Interviewer: The target is an archaeal thioredoxin-like fold domain-containing protein.

Target sequence: MRVSNDVLREIEITFFFTPDCESCEEVYEFIEENLERISTEIGVKVTLKPIEVFSHLSIAEELGIVAVPSILIGKRMIIGSKEKSELIDEIKEAIKEVVESE

Starting nanobody, with both chains numbered sequentially: QVQLQESGGGLVQAGGSLRLSCAASGRTDSISLVAWFRQTPGKEREFVAAIILSSGSTLYADSVKGRLTISRGNAKNTVSLQMNVLKPDDTAVYYCAALAKGPVPESLYWGQGTQVTVSS

Predicted structure:
Amino acid sequence: MRVSNDVLREIEITFFFTPDCESCEEVYEFIEENLERISTEIGVKVTLKPIEVFSHLSIAEELGIVAVPSILIGKRMIIGSKEKSELIDEIKEAIKEVVESE
Amino acid sequence: QVQLQESGGGLVQAGGSLRLSCAASGRTDSISLVAWFRQTPGKEREFVAAIILSSGSTLYADSVKGRLTISRGNAKNTVSLQMNVLKPDDTAVYYCAALAKGPVPESLYWGQGTQVTVSS
């Protein structure tokens, strides 16, 4: 049975990037391509929200963004320096942490 | 590791001009983009201008088009912001920032800011 508002628990992934960041574009597309699979595997709805750092400086400063791309899930910040498959694994773990804490 | 230092701020009468400079030191060979931002008290920091160093391409916020010009500075590893026809609304702390390209992730560095005050 899907309990609460069941059909969906929704977890938002926030993706921080800057202009002229080719790696940001590549990483964003890679995550985007995997969202449905991650959602199905964990049993939640995962959405991806891009935030351009230069247009949202107060948020970036508050969160201490020092590198791009950076990915926020719950309270966990993931720096996108890893191989793409490792990045997806880290994203899954961060989502599971959010789900388990709620 | 990149350090950024702004300079050239000060007090100026409305209609006047100032030239800000952003000097980078440390491992500067990877810097690909330099940008200027500004912040007034009680407001969020806002984008002003950026320059992509490899191409010289520039980007400006609409609020400053035609009055402010970002360019490479005369000294190595510097970027300048020429500010003309200054208005009281341009009063702010001006920050430079740099994007250093490299293996993912690409690093962002911030300066400490320089005050620009435009009197009416």
């Amino acid at each position: 049975m899907r309990v609460s508002n069941d059909v969906l628990r929704e977890i938002e992934i926030t993706f921080f990037f800057t202009p002229d960041c080719e790696s940001c574009e590549e990483v964003y597309e890679f995550i985007e391509e995997n969202l449905e699979r991650i959602s199905t595997e964990i049993g939640v709805k995962v959405t991806l929200k891009p935030i351009e750092v230069f247009s949202h400086l107060s948020i970036a400063e508050e969160l201490g963004i020092v590198a791009v791309p950076s990915i926020l899930i719950g309270k966990r910040m993931i720096i996108g320096s890893k191989e793409k498959s490792e990045l997806i694994d880290e994203i899954k773990e961060a989502i599971k942490e959010v789900v388990e804490s709620e | 590791q990149v350090q950024l230092q702004e300079s050239g701020g000060g007090l100026v009468q409305a209609g006047g001009s100032l030239r800000l400079s952003c000097a980078a030191s440390g491992r500067t060979d990877s810097i690909s983009l330099v940008a200027w931002f500004r912040q007034t008290p009680g407001k969020e920091r806002e984008f002003v201008a950026a320059i992509i160093l490899s191409s010289g391409s520039t980007l400006y916020a609409d609020s400053v088009k035609g009055r402010l010009t970002i360019s490479r500075g005369n000294a190595k590893n510097t970027v300048s912001l020429q500010m003309n026809v200054l208005k009281p609304d341009d009063t702010a702390v001006y920050y430079c920032a740099a994007l250093a390209k490299g293996p993912v992730p690409e690093s962002l560095y911030w300066g400490q800011g320089t005050q620009v005050t435009v009197s009416s």

All structures and binding outcomes here are computed, not measured.

What does L33Y+I52V do to the binder?

Designer: It is predicted to impair binding. These replacements sit in the binding loops CDR1 and CDR2, but neither the start nor this candidate docks reliably, so contacts offer no explanation.

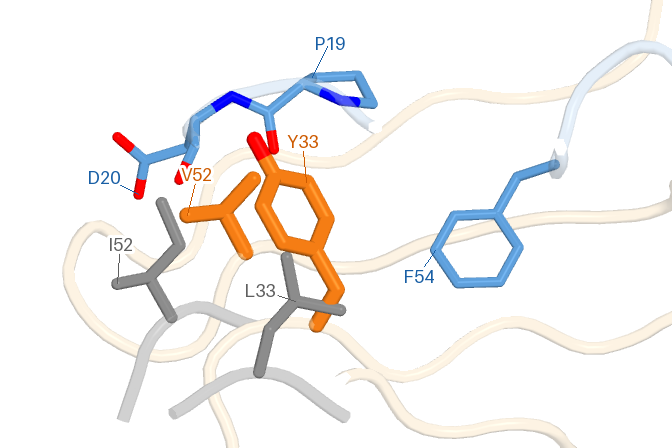
Binder replacements L33Y+I52V near target P19, D20 and F54, with old side chains gray, new ones orange and target residues blue. The close-ups each come from a single predicted structure, whose polar contacts are dashed; the text follows the consensus of the predictions, so the two can differ.

Interviewer: What about L33H+L108I, which reaches into CDR3?

Designer: Predicted binding is weaker than for the start, again without a trustworthy placement to interpret.

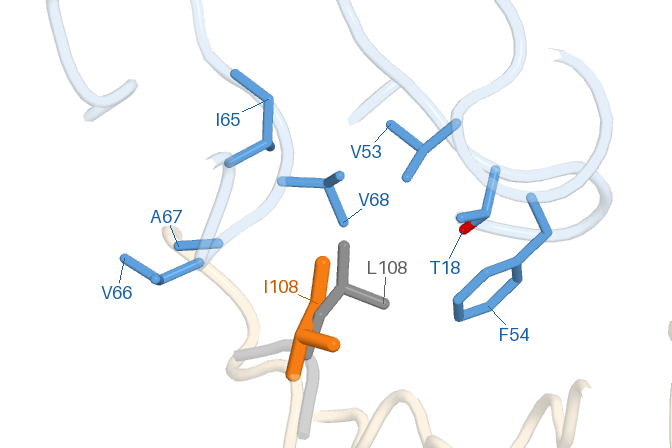
L108I near target V53, F54 and V66.

Interviewer: And L33F+L108P?

Designer: This candidate is less likely to bind, by the model. Its position is also uncertain, and the start remains the incumbent.

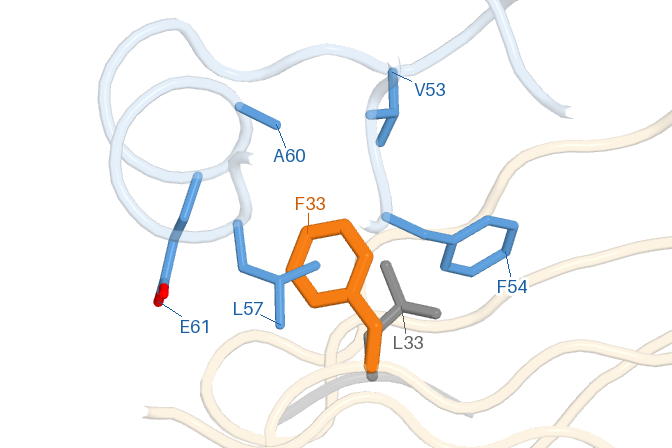
L33F near target F54 and L57, with the old binder laid onto the new pose.

Interviewer: What happens with V104Y+S107Y in CDR3?

Designer: Predicted binding is far stronger, and this becomes the incumbent. A defined complex emerges, with binder Y104 against target K82 and binder Y107 against target A67. The broad rings plausibly offer more packing surface than valine and serine, though neither replacement can be credited alone.

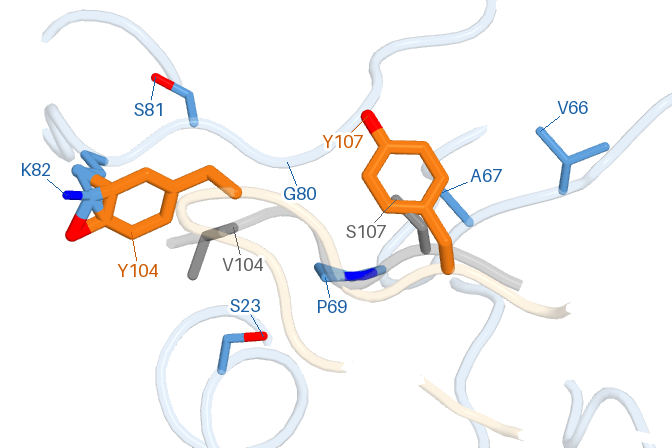
V104Y+S107Y near target A67, S81 and K82.

Interviewer: With those tyrosines kept, how does S32Y+L33G fare in CDR1?

Designer: It is predicted to impair binding severely. In the incumbent, S32 grazes target D20, and L33 rests on target P19 and F54. The candidate has no reliable placement. Glycine may sacrifice that nonpolar packing, or tyrosine may fit poorly.

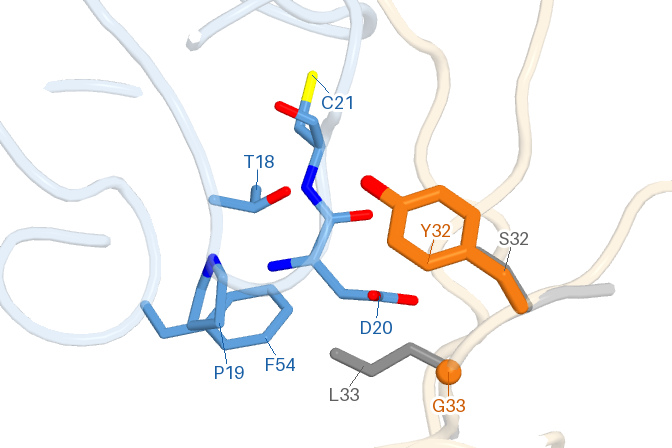
S32Y+L33G near target P19, D20 and F54, with the candidate laid onto the earlier pose.

Interviewer: How about P103D+E106G in CDR3?

Designer: Binding is weaker in the prediction. Binder P103 has no consistent partner, whereas D103 forms a salt bridge with target K82. G106 keeps the backbone hydrogen bond to target V68 but loses the glutamate's packing on target C21, and binder F47 leaves target F54. Removing proline and adding glycine may loosen the loop, outweighing the new charge pair.

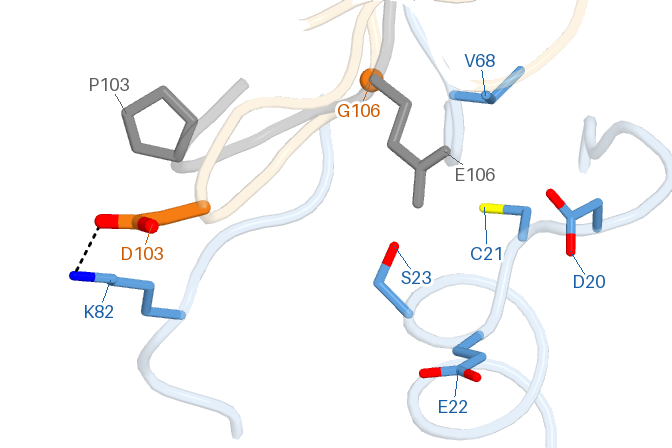
P103D+E106G near target C21, V68 and K82.

Interviewer: What comes of L33H+L108V?

Designer: The model makes it far less likely to bind. The incumbent's L33 meets target P19 and F54, and its L108 backbone hydrogen-bonds to target V66, but the candidate cannot be placed convincingly. A more polar histidine and a shorter valine may suit those nonpolar surroundings poorly.

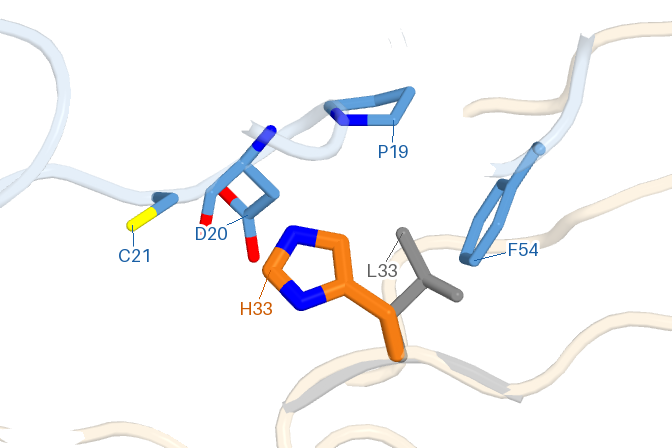
L33H near target P19 and F54, with the candidate laid onto the earlier pose.

Interviewer: And S32K+E106I?

Designer: Predicted binding is much weaker. Lysine could in principle pair with target D20, but no dependable complex appears. Binder E106's contacts with target C21 and V68 may be disturbed, though the cause is unresolved.

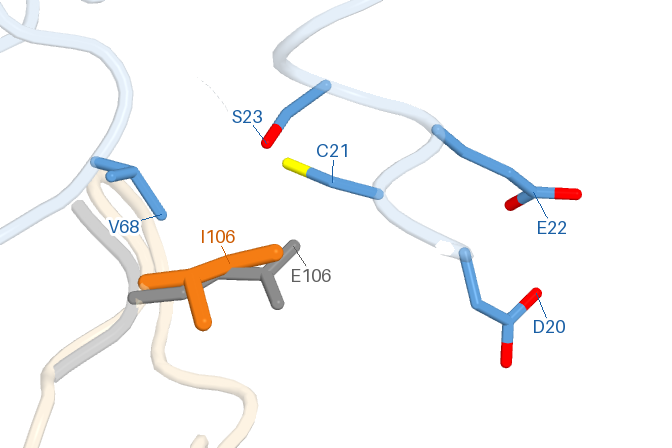
E106I near target C21 and V68.

Interviewer: What does L59R+Y107S do?

Designer: It is predicted to impair binding. In CDR2, L59 lies against target P19, which arginine only brushes, while serine reduces Y107's packing on target A67 to a light touch. Binder P105 and L108 gain packing on target G80 and V66, but framework E44 and F47 lose theirs on target S58 and F54. Both new side chains may be too polar for their partners.

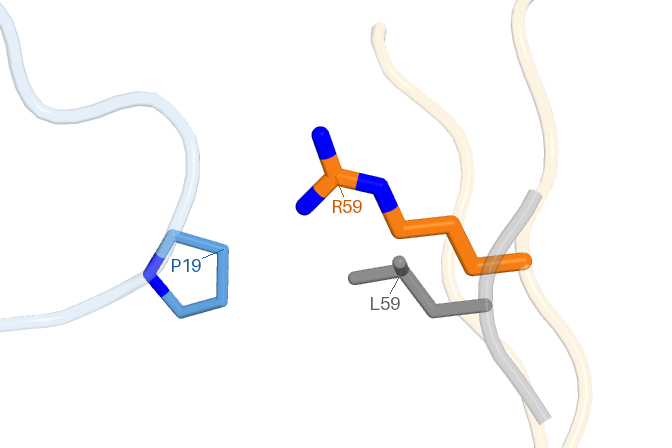
L59R near target P19.

Interviewer: How does P105T+L108F in CDR3 compare?

Designer: It is more likely to bind, by the model, and becomes the incumbent. F108 keeps the backbone bond to target V66 and adds packing across target T18, V53, V66, A67 and V68. Position 105 trades target A67 and I79 for G80. Binder L99 gains target T18, while L33 loses target P19. The ring probably fills a largely nonpolar hollow, although its effect is not separated from threonine's.

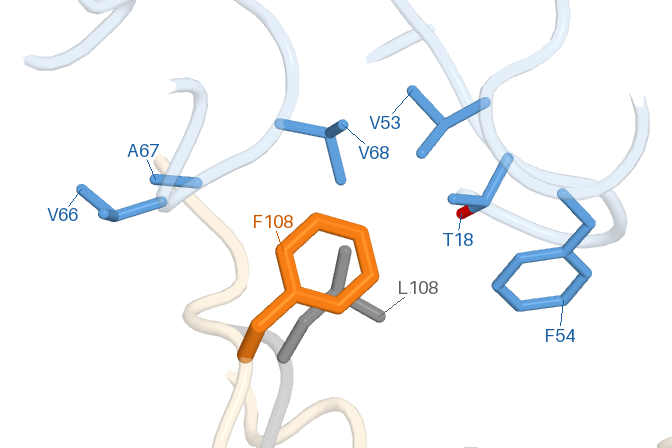
L108F near target T18, V53, V66, A67 and V68.

Interviewer: From there, what about L33Y+F108I?

Designer: Predicted binding weakens. Y33 meets target F54 as leucine does. I108 retains the backbone bond, but its packing is limited to target F54 and V66, suggesting that isoleucine lacks the ring's reach. Binder F47 and L59 also lose target F54 and P19, respectively.

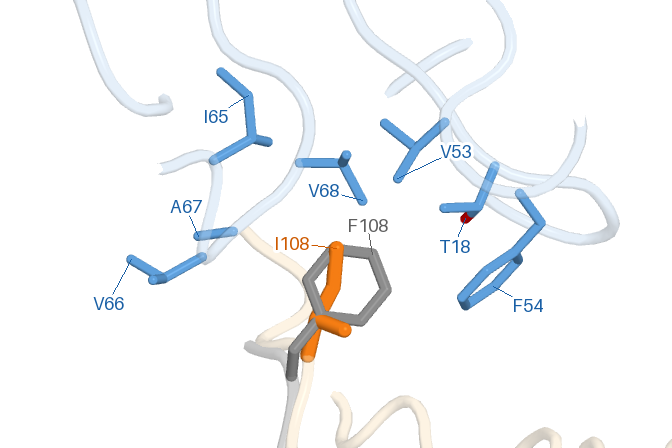
F108I near target T18, V53, F54 and V66.

Interviewer: And L33W alone?

Designer: It is predicted to impair binding greatly. Tryptophan keeps contact with target F54 and adds packing and a hydrogen bond to target T18, while binder L99 shifts from T18 to target V68. The contacts do not readily explain so large a loss. Perhaps the bulky ring distorts the surrounding fit.

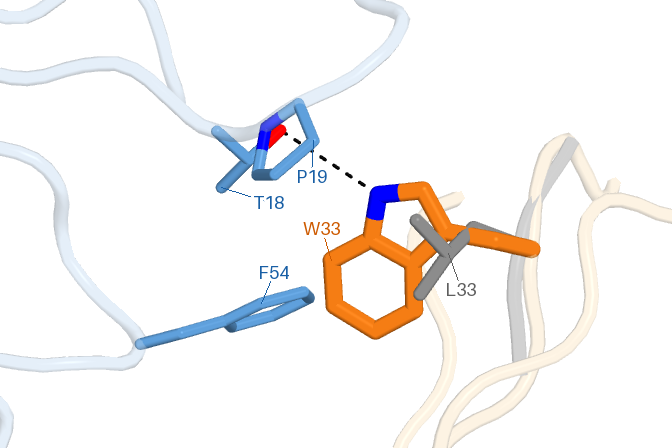
L33W near target T18, P19 and F54.

Interviewer: What follows from L33N+T105L?

Designer: By the model, binding is less likely. L105 reaches target A67 and I79 as well as G80, but N33 gives up target F54 and merely skims P19. Binder E106 also loses target C21. A polar residue beside the target's phenylalanine may cost more than the added packing returns.

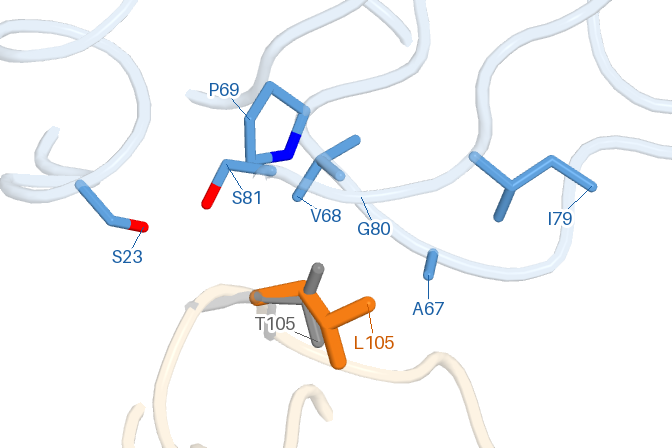
T105L near target A67, I79 and G80.

Interviewer: How about I52Y+Y104E?

Designer: Predicted binding is far weaker. The incumbent sets I52 against target D20 and Y104 now against target S81, whereas the candidate has no credible docking. Crowding in CDR2 or loss of the CDR3 ring could be responsible.

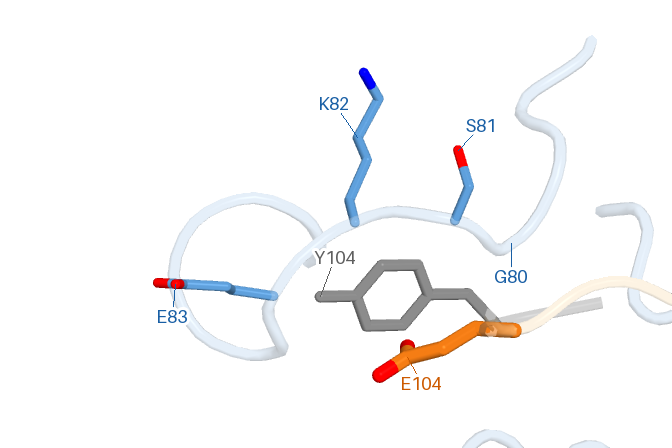
Y104E near target S81, K82 and E83.

Interviewer: What does S32H do alone?

Designer: It is predicted to improve binding greatly and is carried forward. Serine has no lasting target contact at this stage. Histidine rests against target D20 and hydrogen-bonds to both its backbone and its side chain. Its longer reach and ring nitrogens seem to anchor CDR1 on this acidic loop, even though binder F108 loses target V68.

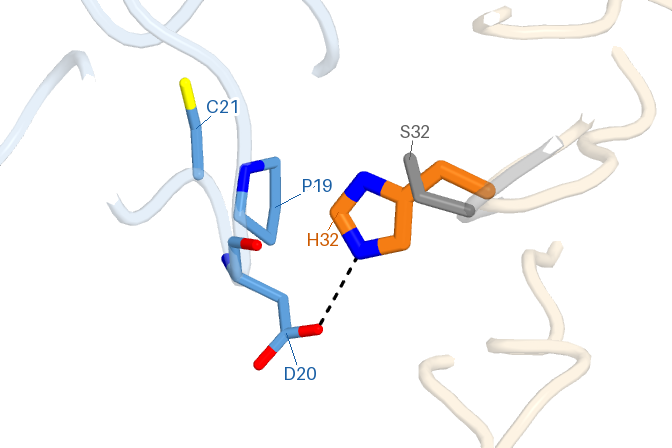
S32H near target P19, D20 and C21.

Interviewer: And L33F+L59I on that incumbent?

Designer: The model rates it much less likely to bind. F33 extends beyond target F54 to P19 and D20, but I59 loses leucine's hold on P19. Binder A35 and F47 leave target F54, and the salt bridge from binder R45 to target E61 disappears. Local gains appear to come at the expense of the wider interface.

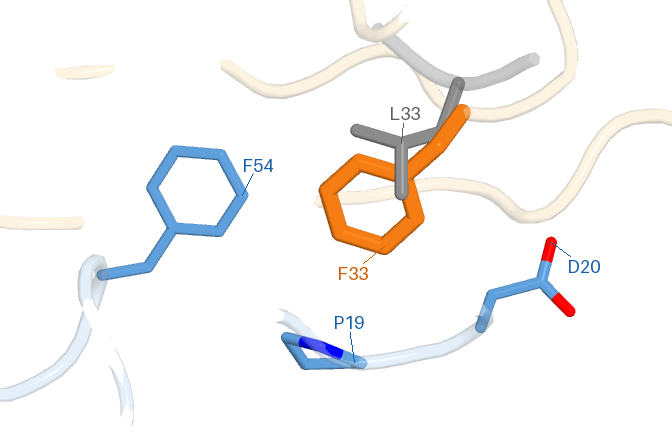
L33F near target P19, D20 and F54.

Interviewer: Which design comes out best overall?

Designer: The one carrying S32H+V104Y+P105T+S107Y+L108F. Its predicted binding is far stronger than the start's, and its interface is modelled with confidence.

Final sequence: QVQLQESGGGLVQAGGSLRLSCAASGRTDSIHLVAWFRQTPGKEREFVAAIILSSGSTLYADSVKGRLTISRGNAKNTVSLQMNVLKPDDTAVYYCAALAKGPYTEYFYWGQGTQVTVSS

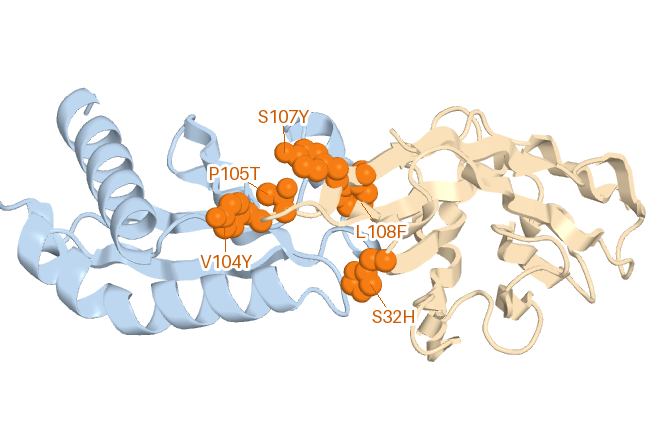
The whole final complex, with the target pale blue, the binder pale orange and side chains that differ from the start as orange spheres.

Interviewer: What does this target want from a binder?

Designer: The predictions favor histidine at binder position 32, hydrogen-bonding to target D20, the only gain isolated to a single replacement. They also favor an aromatic CDR3, with Y104 on target S81, Y107 on target A67, and F108 among target T18, V53, F54, V66 and A67. Binder T105 sits against target G80, while the backbones of 104, 106 and 108 pair with target S81, V68 and V66.

Target F54 is surrounded by nonpolar binder side chains, including L33, A35, F37, F47 and L99. Binder I52 and L59 cover target D20 and P19, and framework E44, R45 and W110 engage the target helix at S58, E61 and L57.

The predictions favor keeping leucine at 33: every candidate replacing it fares worse, though only tryptophan is tried alone. They also argue against removing the CDR3 aromatics, or adding a local contact at the cost of the packing around target F54.